Side-chain swaps in an antibody Fv designed against CutA

The target is the divalent-cation tolerance protein CutA from Actinomycetota: MTDQPDICEVVITAPDEAWLLAFTRQLVERRLAACGHHASIRSIYTWQHSIEAHQETRVALHTRAEHVPAIIETTNNQHPYEVPCVIATPIIHANPEYAQWIIDSTNDPT

The starting Fv, with each chain numbered sequentially, is: VH: QVQLVQSGAEVKKPGASVKVSCKAFGYTSLAPRSHWVRQAPGQGLEWVGWIRPLNGDTNYAQKFQGRVTMTRDTSISTAYMELSRLRSDDTAVYYCARSVYRIRSFGIWGQGTMVTVSS VL: DIQMTQSPSSVSASVGDRVTIACRASESIVIFLNWYQQRPGKAPQLLIYATSNLHSGVPSRFSGSGSGTDFTLTINSLQPEDFATYYCQQYFRNTSTFGGGTKLEIK

In silico complex, binder last:
């Protein structure tokens, strides 16, 4: 049985890669996330009665579940979208050394 | 197609308060922010702040901190901006605005509400 | 607060001219800058969002460019209906700021 903090993956999408890279750097520097994995994506969605297709960028962050509220707040305050994507999914299992590294990297966030 | 309709012109004395309304018509969502922008006669545009209709969170420009209060009534799709302790340099047209795209941009504007502050 | 400086404050030009309006931010706003047109007595209208994307219905003679702190709006082949005041706007973080405006007058 583990008494370690719950860990999760947080996904954020954005219209600009440089912005999202800088945003991820801020979260890591503040110890709100251990890392972020970036990818280019193509998105299809409905906005105000239209189906739109755009190229975006996506980051998957690894962090503690307890940090998710602060990540959401930071995203809502800084993100260029009116309705940003910032969602969390639990990590139900991870190799122990990686899980410990996430926890160690996210102690005492600012 | 979203339309924003604002309340009518107001004449106020210094020291009073004014509350301007902005009602949304058409397809409306609680998720996008409602913004307020003012323009004094012959002057440029000045952002006042925003409110999130979903939860009532607000953020105000530093210049207006302590004098502006933004509220909303989601049951009638209406946002409000109240400015207190009015002075003559608050005389302006007050606009509400919303984004038309997912990236923040003010593509939908109300018609404006003239607020005149005079003795 | 991020300050936005527009130049020039006014410009006179003839129909058919190319006009360029500059906007500078006091710190990097990446690409998160919009342009608005305002005719006398009317609410502002969105022209360009996120530096270079034309709003629906805006003629292709309008274009925007830039990144970081320096941005431009260009009007190619100026038309009589382009007589108006133009504003830039940043929305990089939780707040927004407008430039001081540029009044375009037709000679």
């Amino acid at each position: 049985m583990t008494d370690q903090p719950d860990i999760c993956e947080v996904v954020i999408t954005a219209p600009d890669e440089a912005w999202l890279l800088a945003f991820t750097r801020q979260l890591v520097e503040r110890r709100l996330a251990a890392c972020g994995h970036h990818a280019s994506i193509r998105s299809i969605y409905t906005w105000q009665h239209s189906i739109e297709a755009h190229q975006e960028t996506r980051v998957a962050l690894h962090t503690r579940a307890e940090h998710v509220p602060a990540i959401i707040e930071t995203t809502n305050n800084q993100h260029p979208y009116e309705v940003p994507c910032v969602i969390a999914t639990p990590i139900i299992h991870a190799n122990p050394e990686y899980a410990q590294w996430i926890i160690d990297s996210t102690n005492d966030p600012t | 197609q979203v339309q924003l309709v604002q309340s009518g012109a107001e004449v106020k004395k210094p020291g009073a308060s004014v509350k301007v309304s902005c009602k949304a018509f058409g397809y409306t969502s609680l998720a996008p922010r409602s913004h307020w922008v003012r323009q004094a006669p012959g002057q440029g545009l000045e952002w006042v702040g925003w409110i999130r209709p979903l939860n009532g969170d607000t953020n105000y420009a530093q210049k207006f901190q302590g004098r502006v209060t933004m509220t909303r009534d989601t049951s009638i799709s209406t946002a409000y901006m109240e400015l207190s302790r009015l002075r003559s340099d608050d005389t302006a047209v007050y606009y509400c605005a919303r984004s038309v795209y997912r990236i923040r941009s003010f593509g939908i504007w109300g018609q404006g509400t003239m607020v005149t502050v005079s003795s | 607060d991020i300050q936005m400086t527009q130049s020039p404050s006014s410009v006179s030009a003839s129909v058919g001219d190319r006009v360029t309006i500059a906007c500078r931010a006091s710190e990097s706003i990446v690409i998160f800058l919009n342009w608005y047109q305002q005719r006398p007595g009317k609410a502002p209208q969105l022209l360009i969002y996120a530096t270079s994307n034309l709003h629906s219905g805006v003629p292709s003679r309008f274009s925007g460019s830039g990144s970081g702190t320096d941005f431009t709006l260009t009007i190619n082949s100026l038309q009589p209906e382009d007589f108006a005041t133009y504003y830039c706007q940043q929305y990089f973080r939780n707040t927004s700021t407008f430039g001081g405006g540029t009044k375009l007058e037709i000679k």

All structures and outcomes here are computed: a prediction decides each comparison, and nothing is measured in an assay.

Heavy-chain Thr28, in CDR-H1, has no lasting contact with the target. What does Thr28Ile do to the predicted strength of the complex? Nothing notable. Isoleucine also stays clear of the target, which probably explains the tie, although light-chain Val30 now meets target Trp19. The starting design remains the incumbent, the best design so far and the base for the next candidate.

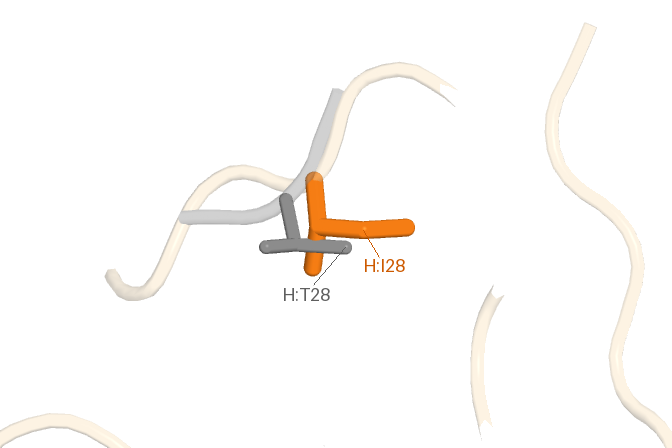
Heavy-chain Thr28Ile is shown with the old side chain gray and the new one orange, while target residues, blue in these close-ups, are too distant to appear. Dashes in these pictures mark polar contacts in a single prediction; only those that persist from model to model count as bonds in the text.

Heavy-chain Arg102, in CDR-H3, lies against target Tyr45, Trp47 and Tyr81, forms a salt bridge with target Glu56 and shares a backbone hydrogen bond with target Glu82. Light-chain Tyr91, in CDR-L3, has no regular partner. How do Arg102Ile and Tyr91Phe together alter recognition of the target? Predicted recognition worsens. The Fv cannot be placed reliably, so there are no new contacts to read. Losing the well-connected arginine is the likelier cause, but this candidate cannot separate the swaps.

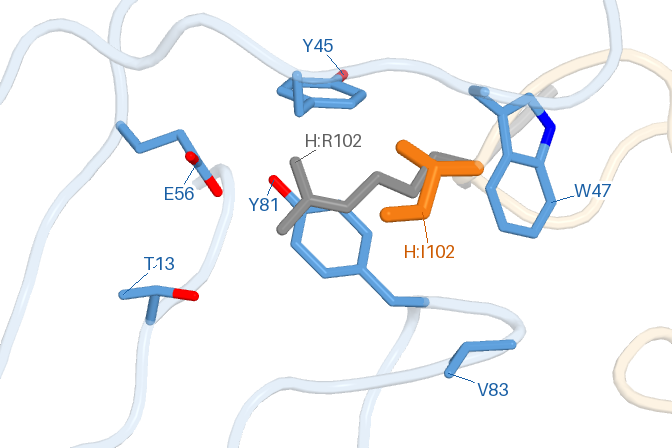
Heavy-chain Arg102Ile is shown with target Thr13, Tyr45, Trp47, Glu56, Tyr81 and Val83.

Light-chain Phe32, in CDR-L1, rests on target Pro15, Trp19 and Pro80. Does Phe32Met outperform the incumbent at predicted binding? No, they perform alike. Methionine keeps only Pro80, and light-chain Asn94 loses its backbone bond to target Asn77. Gains nearby may compensate: heavy-chain Arg104 reaches target His79 and the Asn77 backbone, and light-chain Val30 meets target Trp19.

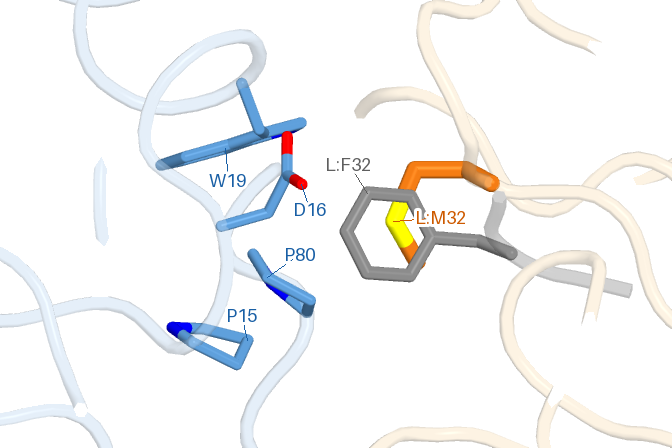
Light-chain Phe32Met is shown with target Pro15, Asp16, Trp19 and Pro80.

In CDR-L3, light-chain Arg93 hydrogen-bonds to target Gln78, while light-chain Asn94 sits against target Asn77 and bonds to it through backbone and side chain. With Arg93Tyr and Asn94Asp, is predicted binding increased, decreased or unchanged? Unchanged. The new residues touch the same partners without the hydrogen bonds, and light-chain Phe32 picks up target Asp16. Those bonds therefore seem dispensable, perhaps because water can satisfy the same polar groups.

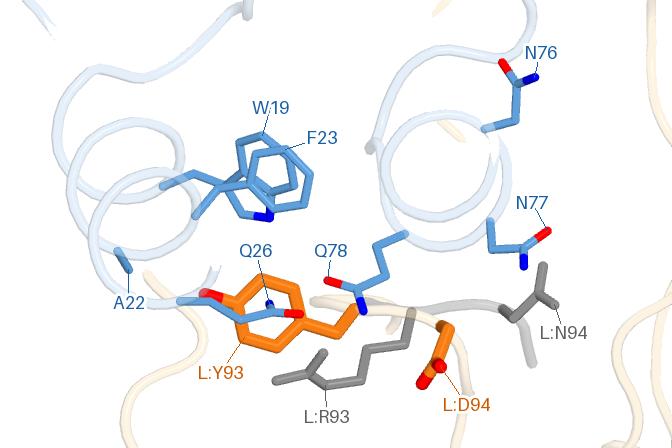
Light-chain Arg93Tyr and Asn94Asp are shown with target residues including Trp19, Asn76, Asn77 and Gln78.

Heavy-chain Arg104, in CDR-H3, hydrogen-bonds to the target backbone at His79, Pro80 and Tyr81, leans on Pro80 and Glu82, and forms a salt bridge with the latter. Does Arg104Tyr hurt binding? No, predicted binding is essentially unchanged. Tyrosine retains only the packing against target Glu82, which gains a hydrogen bond from heavy-chain His35. That may offset part of the loss, but the contacts do not fully explain the tolerance.

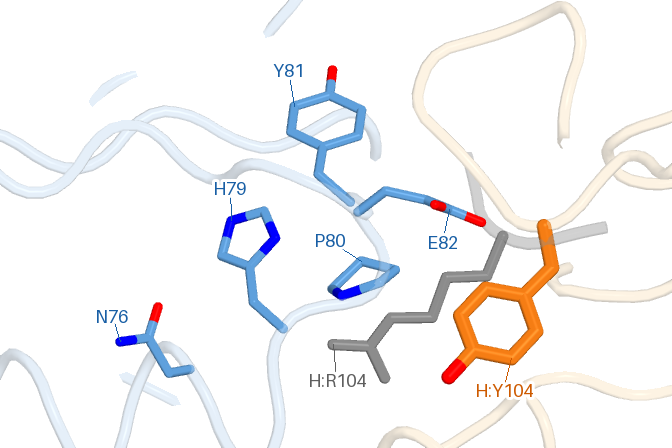
Heavy-chain Arg104Tyr is shown with target Asn76, His79, Pro80, Tyr81 and Glu82.

Light-chain Ile31, in CDR-L1, sits against target Asp16. What does Ile31Leu do to the modelled strength of the complex? Very little. Leucine only grazes Asp16, and the heavy-chain contacts shift: Arg33, His35 and Arg52 gain polar links to target Glu82, while Arg33, Ile103 and Arg104 lose links to target Asn76, Pro15 and Tyr81, respectively. Gains and losses plausibly cancel.

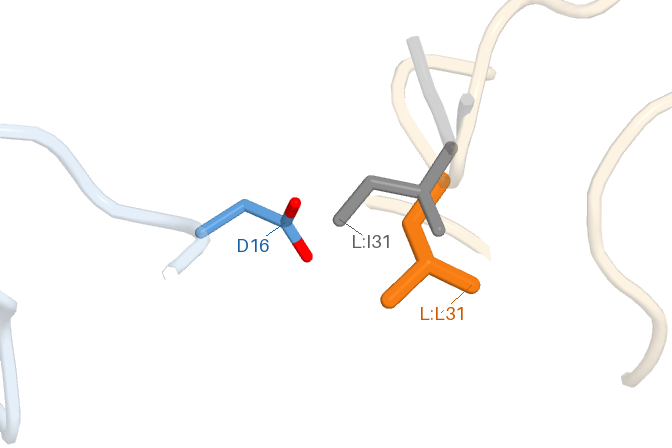
Light-chain Ile31Leu is shown with target Asp16.

Heavy-chain Arg102 spans the target's aromatic patch and Glu56, and its neighbour Ile103 lies against target Pro15 and Tyr81. How do Arg102Lys and Ile103Lys change the way the Fv recognises CutA? Recognition is predicted to worsen, and no dependable binding arrangement emerges. Lysine lacks arginine's flat guanidinium group at 102 and brings charge to a largely nonpolar contact at 103. Either swap could be responsible.

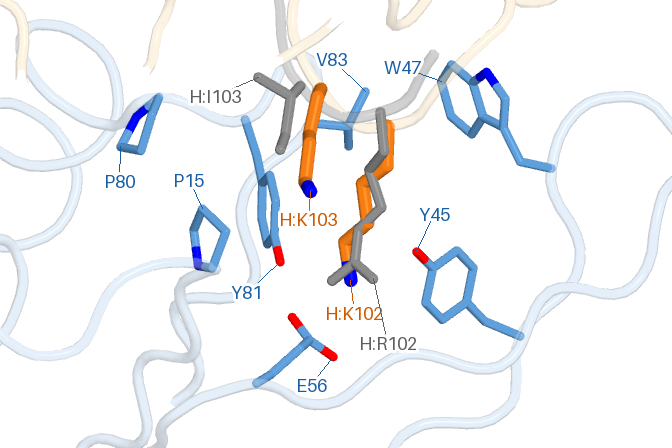
Heavy-chain Arg102Lys and Ile103Lys are shown with target residues including Pro15, Tyr45, Trp47, Glu56 and Tyr81.

Heavy-chain Arg104 still holds the target loop from His79 to Glu82. Does Arg104Lys outperform the incumbent? Yes, it is predicted to bind better and becomes the new incumbent. Lysine keeps the bonds to the target backbone at His79 and Pro80, and lies along Pro80, Tyr81 and Glu82. The salt bridge and the bond to Tyr81 disappear, so the benefit may come from a slimmer side chain fitting the loop better. Light-chain Val30 also meets target Trp19, but that contact has appeared in ties too.

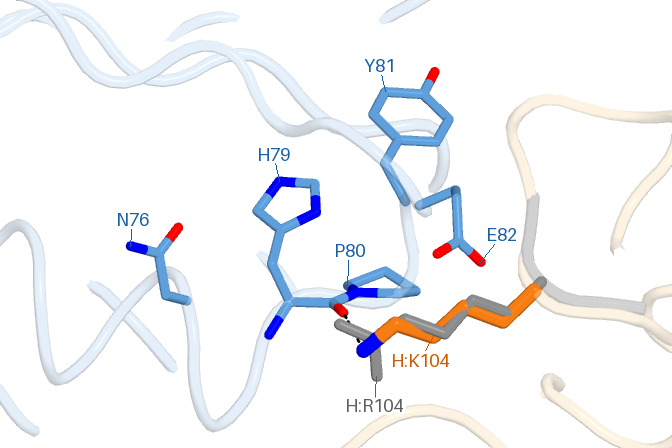
Heavy-chain Arg104Lys is shown with target Asn76, His79, Pro80, Tyr81 and Glu82.

Heavy-chain Tyr101, in CDR-H3, only brushes target Trp47 and Glu82. Does Tyr101Phe increase predicted binding, decrease it or leave it unchanged? It decreases it. Phenylalanine touches target Glu52 and bonds through its backbone to Trp47, but heavy-chain Ile103 loses target Pro15, and heavy-chain Lys104 loses both its packing and its backbone bond with target Pro80. Removing the polar hydroxyl may shift CDR-H3 at the expense of these neighbours.

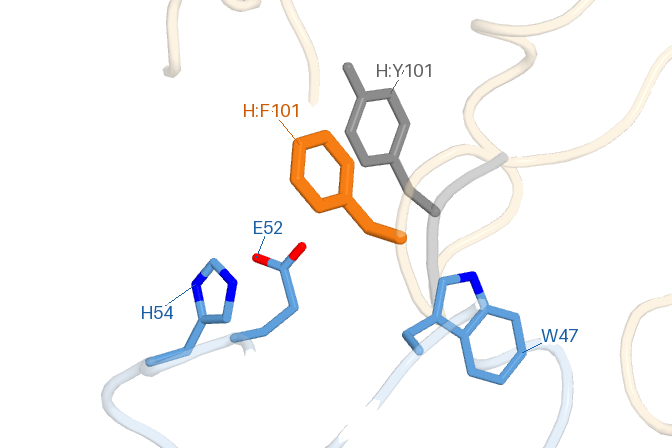
Heavy-chain Tyr101Phe is shown with target Trp47, Glu52 and His54.

Heavy-chain Arg52, in CDR-H2, makes only glancing contact with target Asn76 in the incumbent. Does Arg52Tyr hurt binding? No, the predicted binding is much the same. Tyrosine makes similarly faint contact with target Val83, suggesting that neither side chain contributes much here.

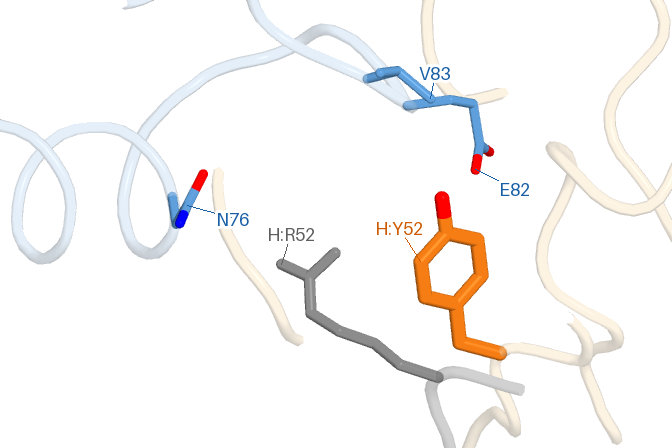
Heavy-chain Arg52Tyr is shown with target Asn76, Glu82 and Val83.

Heavy-chain Arg102 continues to engage target Tyr45, Trp47, Tyr81, Glu56 and the Glu82 backbone. What does Arg102Ile alone do to the strength of the complex? It is predicted to weaken it. Isoleucine preserves the aromatic contacts and the backbone bond, and heavy-chain Tyr101 even gains a backbone bond to target Trp47. The salt bridge to Glu56 is missing, however, which suggests that this site rewards a well-placed positive charge as well as packing.

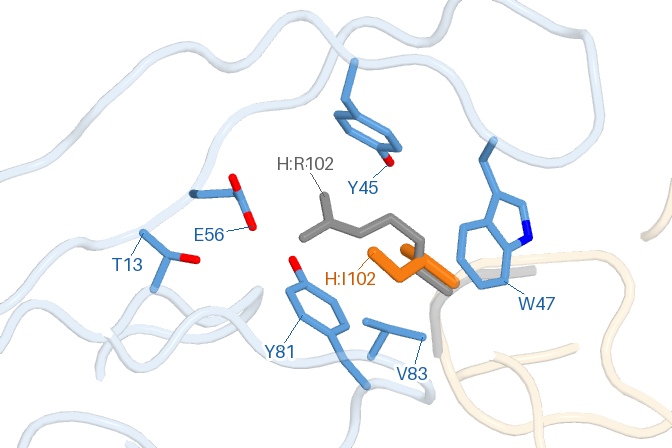
Heavy-chain Arg102Ile is shown with target Thr13, Tyr45, Trp47, Glu56, Tyr81 and Val83.

Heavy-chain Tyr101 sits just within reach of target Trp47 and Glu82. How does Tyr101His alter recognition? Predicted recognition is unchanged. Histidine makes the same backbone bond to Trp47 as phenylalanine, but its neighbours keep their contacts, and heavy-chain Arg33 gains a salt bridge to target Glu82. A ring with a polar group, which tyrosine and histidine both offer, may help CDR-H3 keep its shape.

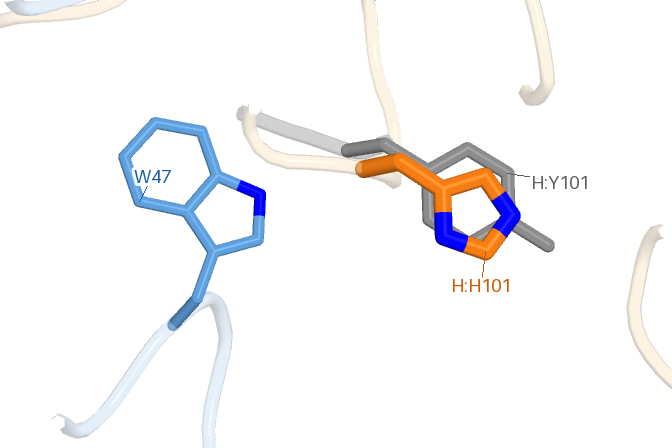
Heavy-chain Tyr101His is shown with target Trp47.

Light-chain Val30, in CDR-L1, rests against target Trp19. Does Val30Tyr outperform the incumbent at predicted binding? Yes, and it is carried forward alongside heavy-chain Lys104. Tyrosine keeps Trp19 and extends to Ala18 and Ala22 on the same target helix. The small alanines probably leave room for a broad ring to cover nonpolar surface that valine cannot reach.

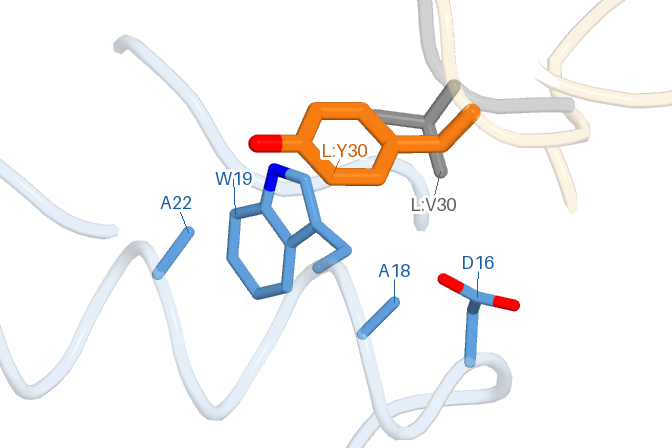
Light-chain Val30Tyr is shown with target Asp16, Ala18, Trp19 and Ala22.

Heavy-chain Thr28 has no regular target partner in this incumbent either. Is predicted binding increased, decreased or unchanged by Thr28Ile here? Unchanged. Isoleucine again finds nothing to hold, so its extra nonpolar surface presumably goes unused, and the swap is not kept.

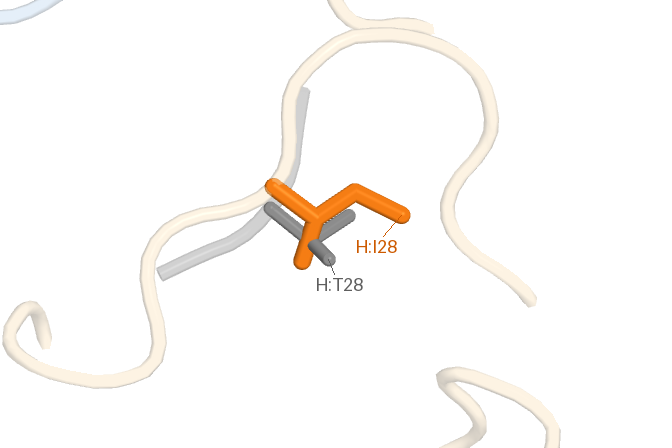
Heavy-chain Thr28Ile is shown with no target residue near enough to draw.

Heavy-chain Tyr101 skims target Trp47 and Glu82, while light-chain Phe32 covers target Pro15, Asp16, Trp19 and Pro80. Do Tyr101Phe and Phe32Tyr together hurt binding? Yes, predicted binding suffers. Light-chain Tyr32 keeps the same partners, heavy-chain Phe101 only grazes target Trp47, and heavy-chain Arg33 settles against target Glu82. These contacts do not explain the drop. Tyr101Phe is the suspect because it loses alone in an earlier candidate, while Phe32Tyr has no separate test.

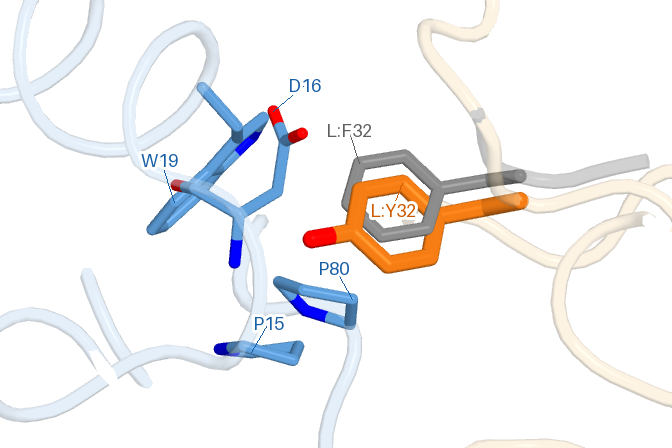
Light-chain Phe32Tyr is shown with target Pro15, Asp16, Trp19 and Pro80.

Heavy-chain Val100, in CDR-H3, bonds through its backbone to target Trp47, and light-chain Ile31 touches target Asp16. What do Val100Ser and Ile31Asn do to the predicted strength of the complex? Nothing notable. Serine keeps the bond, which uses no side-chain atoms, and asparagine scarcely reaches Asp16. Heavy-chain Ile103 and Lys104 lose packing against target Pro15, Pro80 and Tyr81. This may be balanced by new contacts from heavy-chain Ala31 to target Val83 and from heavy-chain Arg33 and His35 to target Glu82.

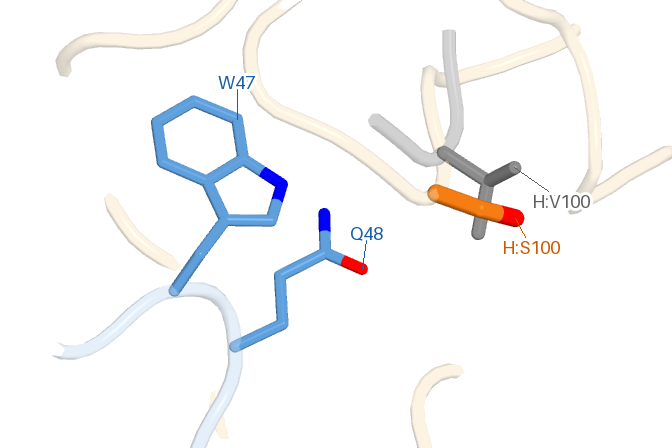
Heavy-chain Val100Ser is shown with target Trp47 and Gln48.

In CDR-H1, heavy-chain Thr28 stays clear of the target and heavy-chain Pro32 just brushes target Glu82. How do Thr28Ile and Pro32Val together alter recognition? Predicted recognition improves, and both swaps are kept. Val32 sits against target Trp47, while Ile28 grazes target Gln48. Heavy-chain Arg33 trades its bond to the target Asn76 backbone for a salt bridge with target Glu82. Since Thr28Ile alone ties with the same incumbent, Pro32Val appears to make the difference, either by itself or in concert with it. Replacing the rigid proline may let the loop settle against the tryptophan.

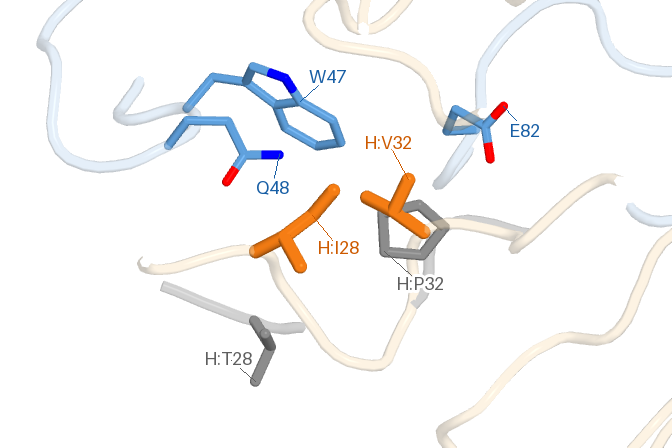
Heavy-chain Thr28Ile and Pro32Val are shown with target Trp47, Gln48 and Glu82.

The best design overall carries heavy-chain Thr28Ile, Pro32Val and Arg104Lys with light-chain Val30Tyr, and is predicted to bind far better than the start, with a confidently modelled interface. Its sequence is: VH: QVQLVQSGAEVKKPGASVKVSCKAFGYISLAVRSHWVRQAPGQGLEWVGWIRPLNGDTNYAQKFQGRVTMTRDTSISTAYMELSRLRSDDTAVYYCARSVYRIKSFGIWGQGTMVTVSS VL: DIQMTQSPSSVSASVGDRVTIACRASESIYIFLNWYQQRPGKAPQLLIYATSNLHSGVPSRFSGSGSGTDFTLTINSLQPEDFATYYCQQYFRNTSTFGGGTKLEIK

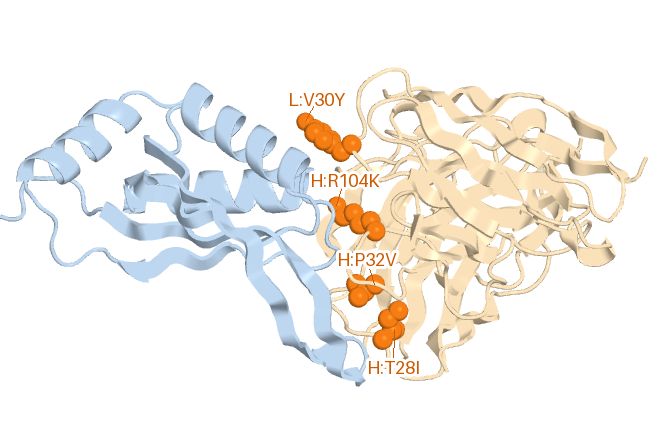
The whole final complex is shown with the target pale blue, the Fv pale orange and the side chains that differ from the start as orange spheres.

The predictions favour a binder centred on CDR-H3. Heavy-chain position 102 does best with arginine, which lies against target Tyr45, Trp47 and Tyr81 while pairing with target Glu56. Heavy-chain Ile103 supplies nonpolar contact with target Pro15 and Tyr81, and at heavy-chain 104 lysine suits the target loop from His79 to Glu82 better than arginine or tyrosine. Heavy-chain Arg33, Arg52 and Ser99 surround target Glu82 with polar partners.

Around that centre, the predictions favour covering the target's tryptophans: a large aromatic side chain at light-chain 30 joins light-chain Phe32 and Phe92 around target Trp19, and a small nonpolar valine at heavy-chain 32, tested only with Ile28, meets target Trp47. Heavy-chain 52 and 100 and light-chain 31, 93 and 94 tolerate the swaps tried without benefit. The changes to avoid, on these predictions, are isoleucine at heavy-chain 102, paired lysines at heavy-chain 102 and 103, and phenylalanine at heavy-chain 101, where a ring with a polar group seems to matter despite little direct contact with the target.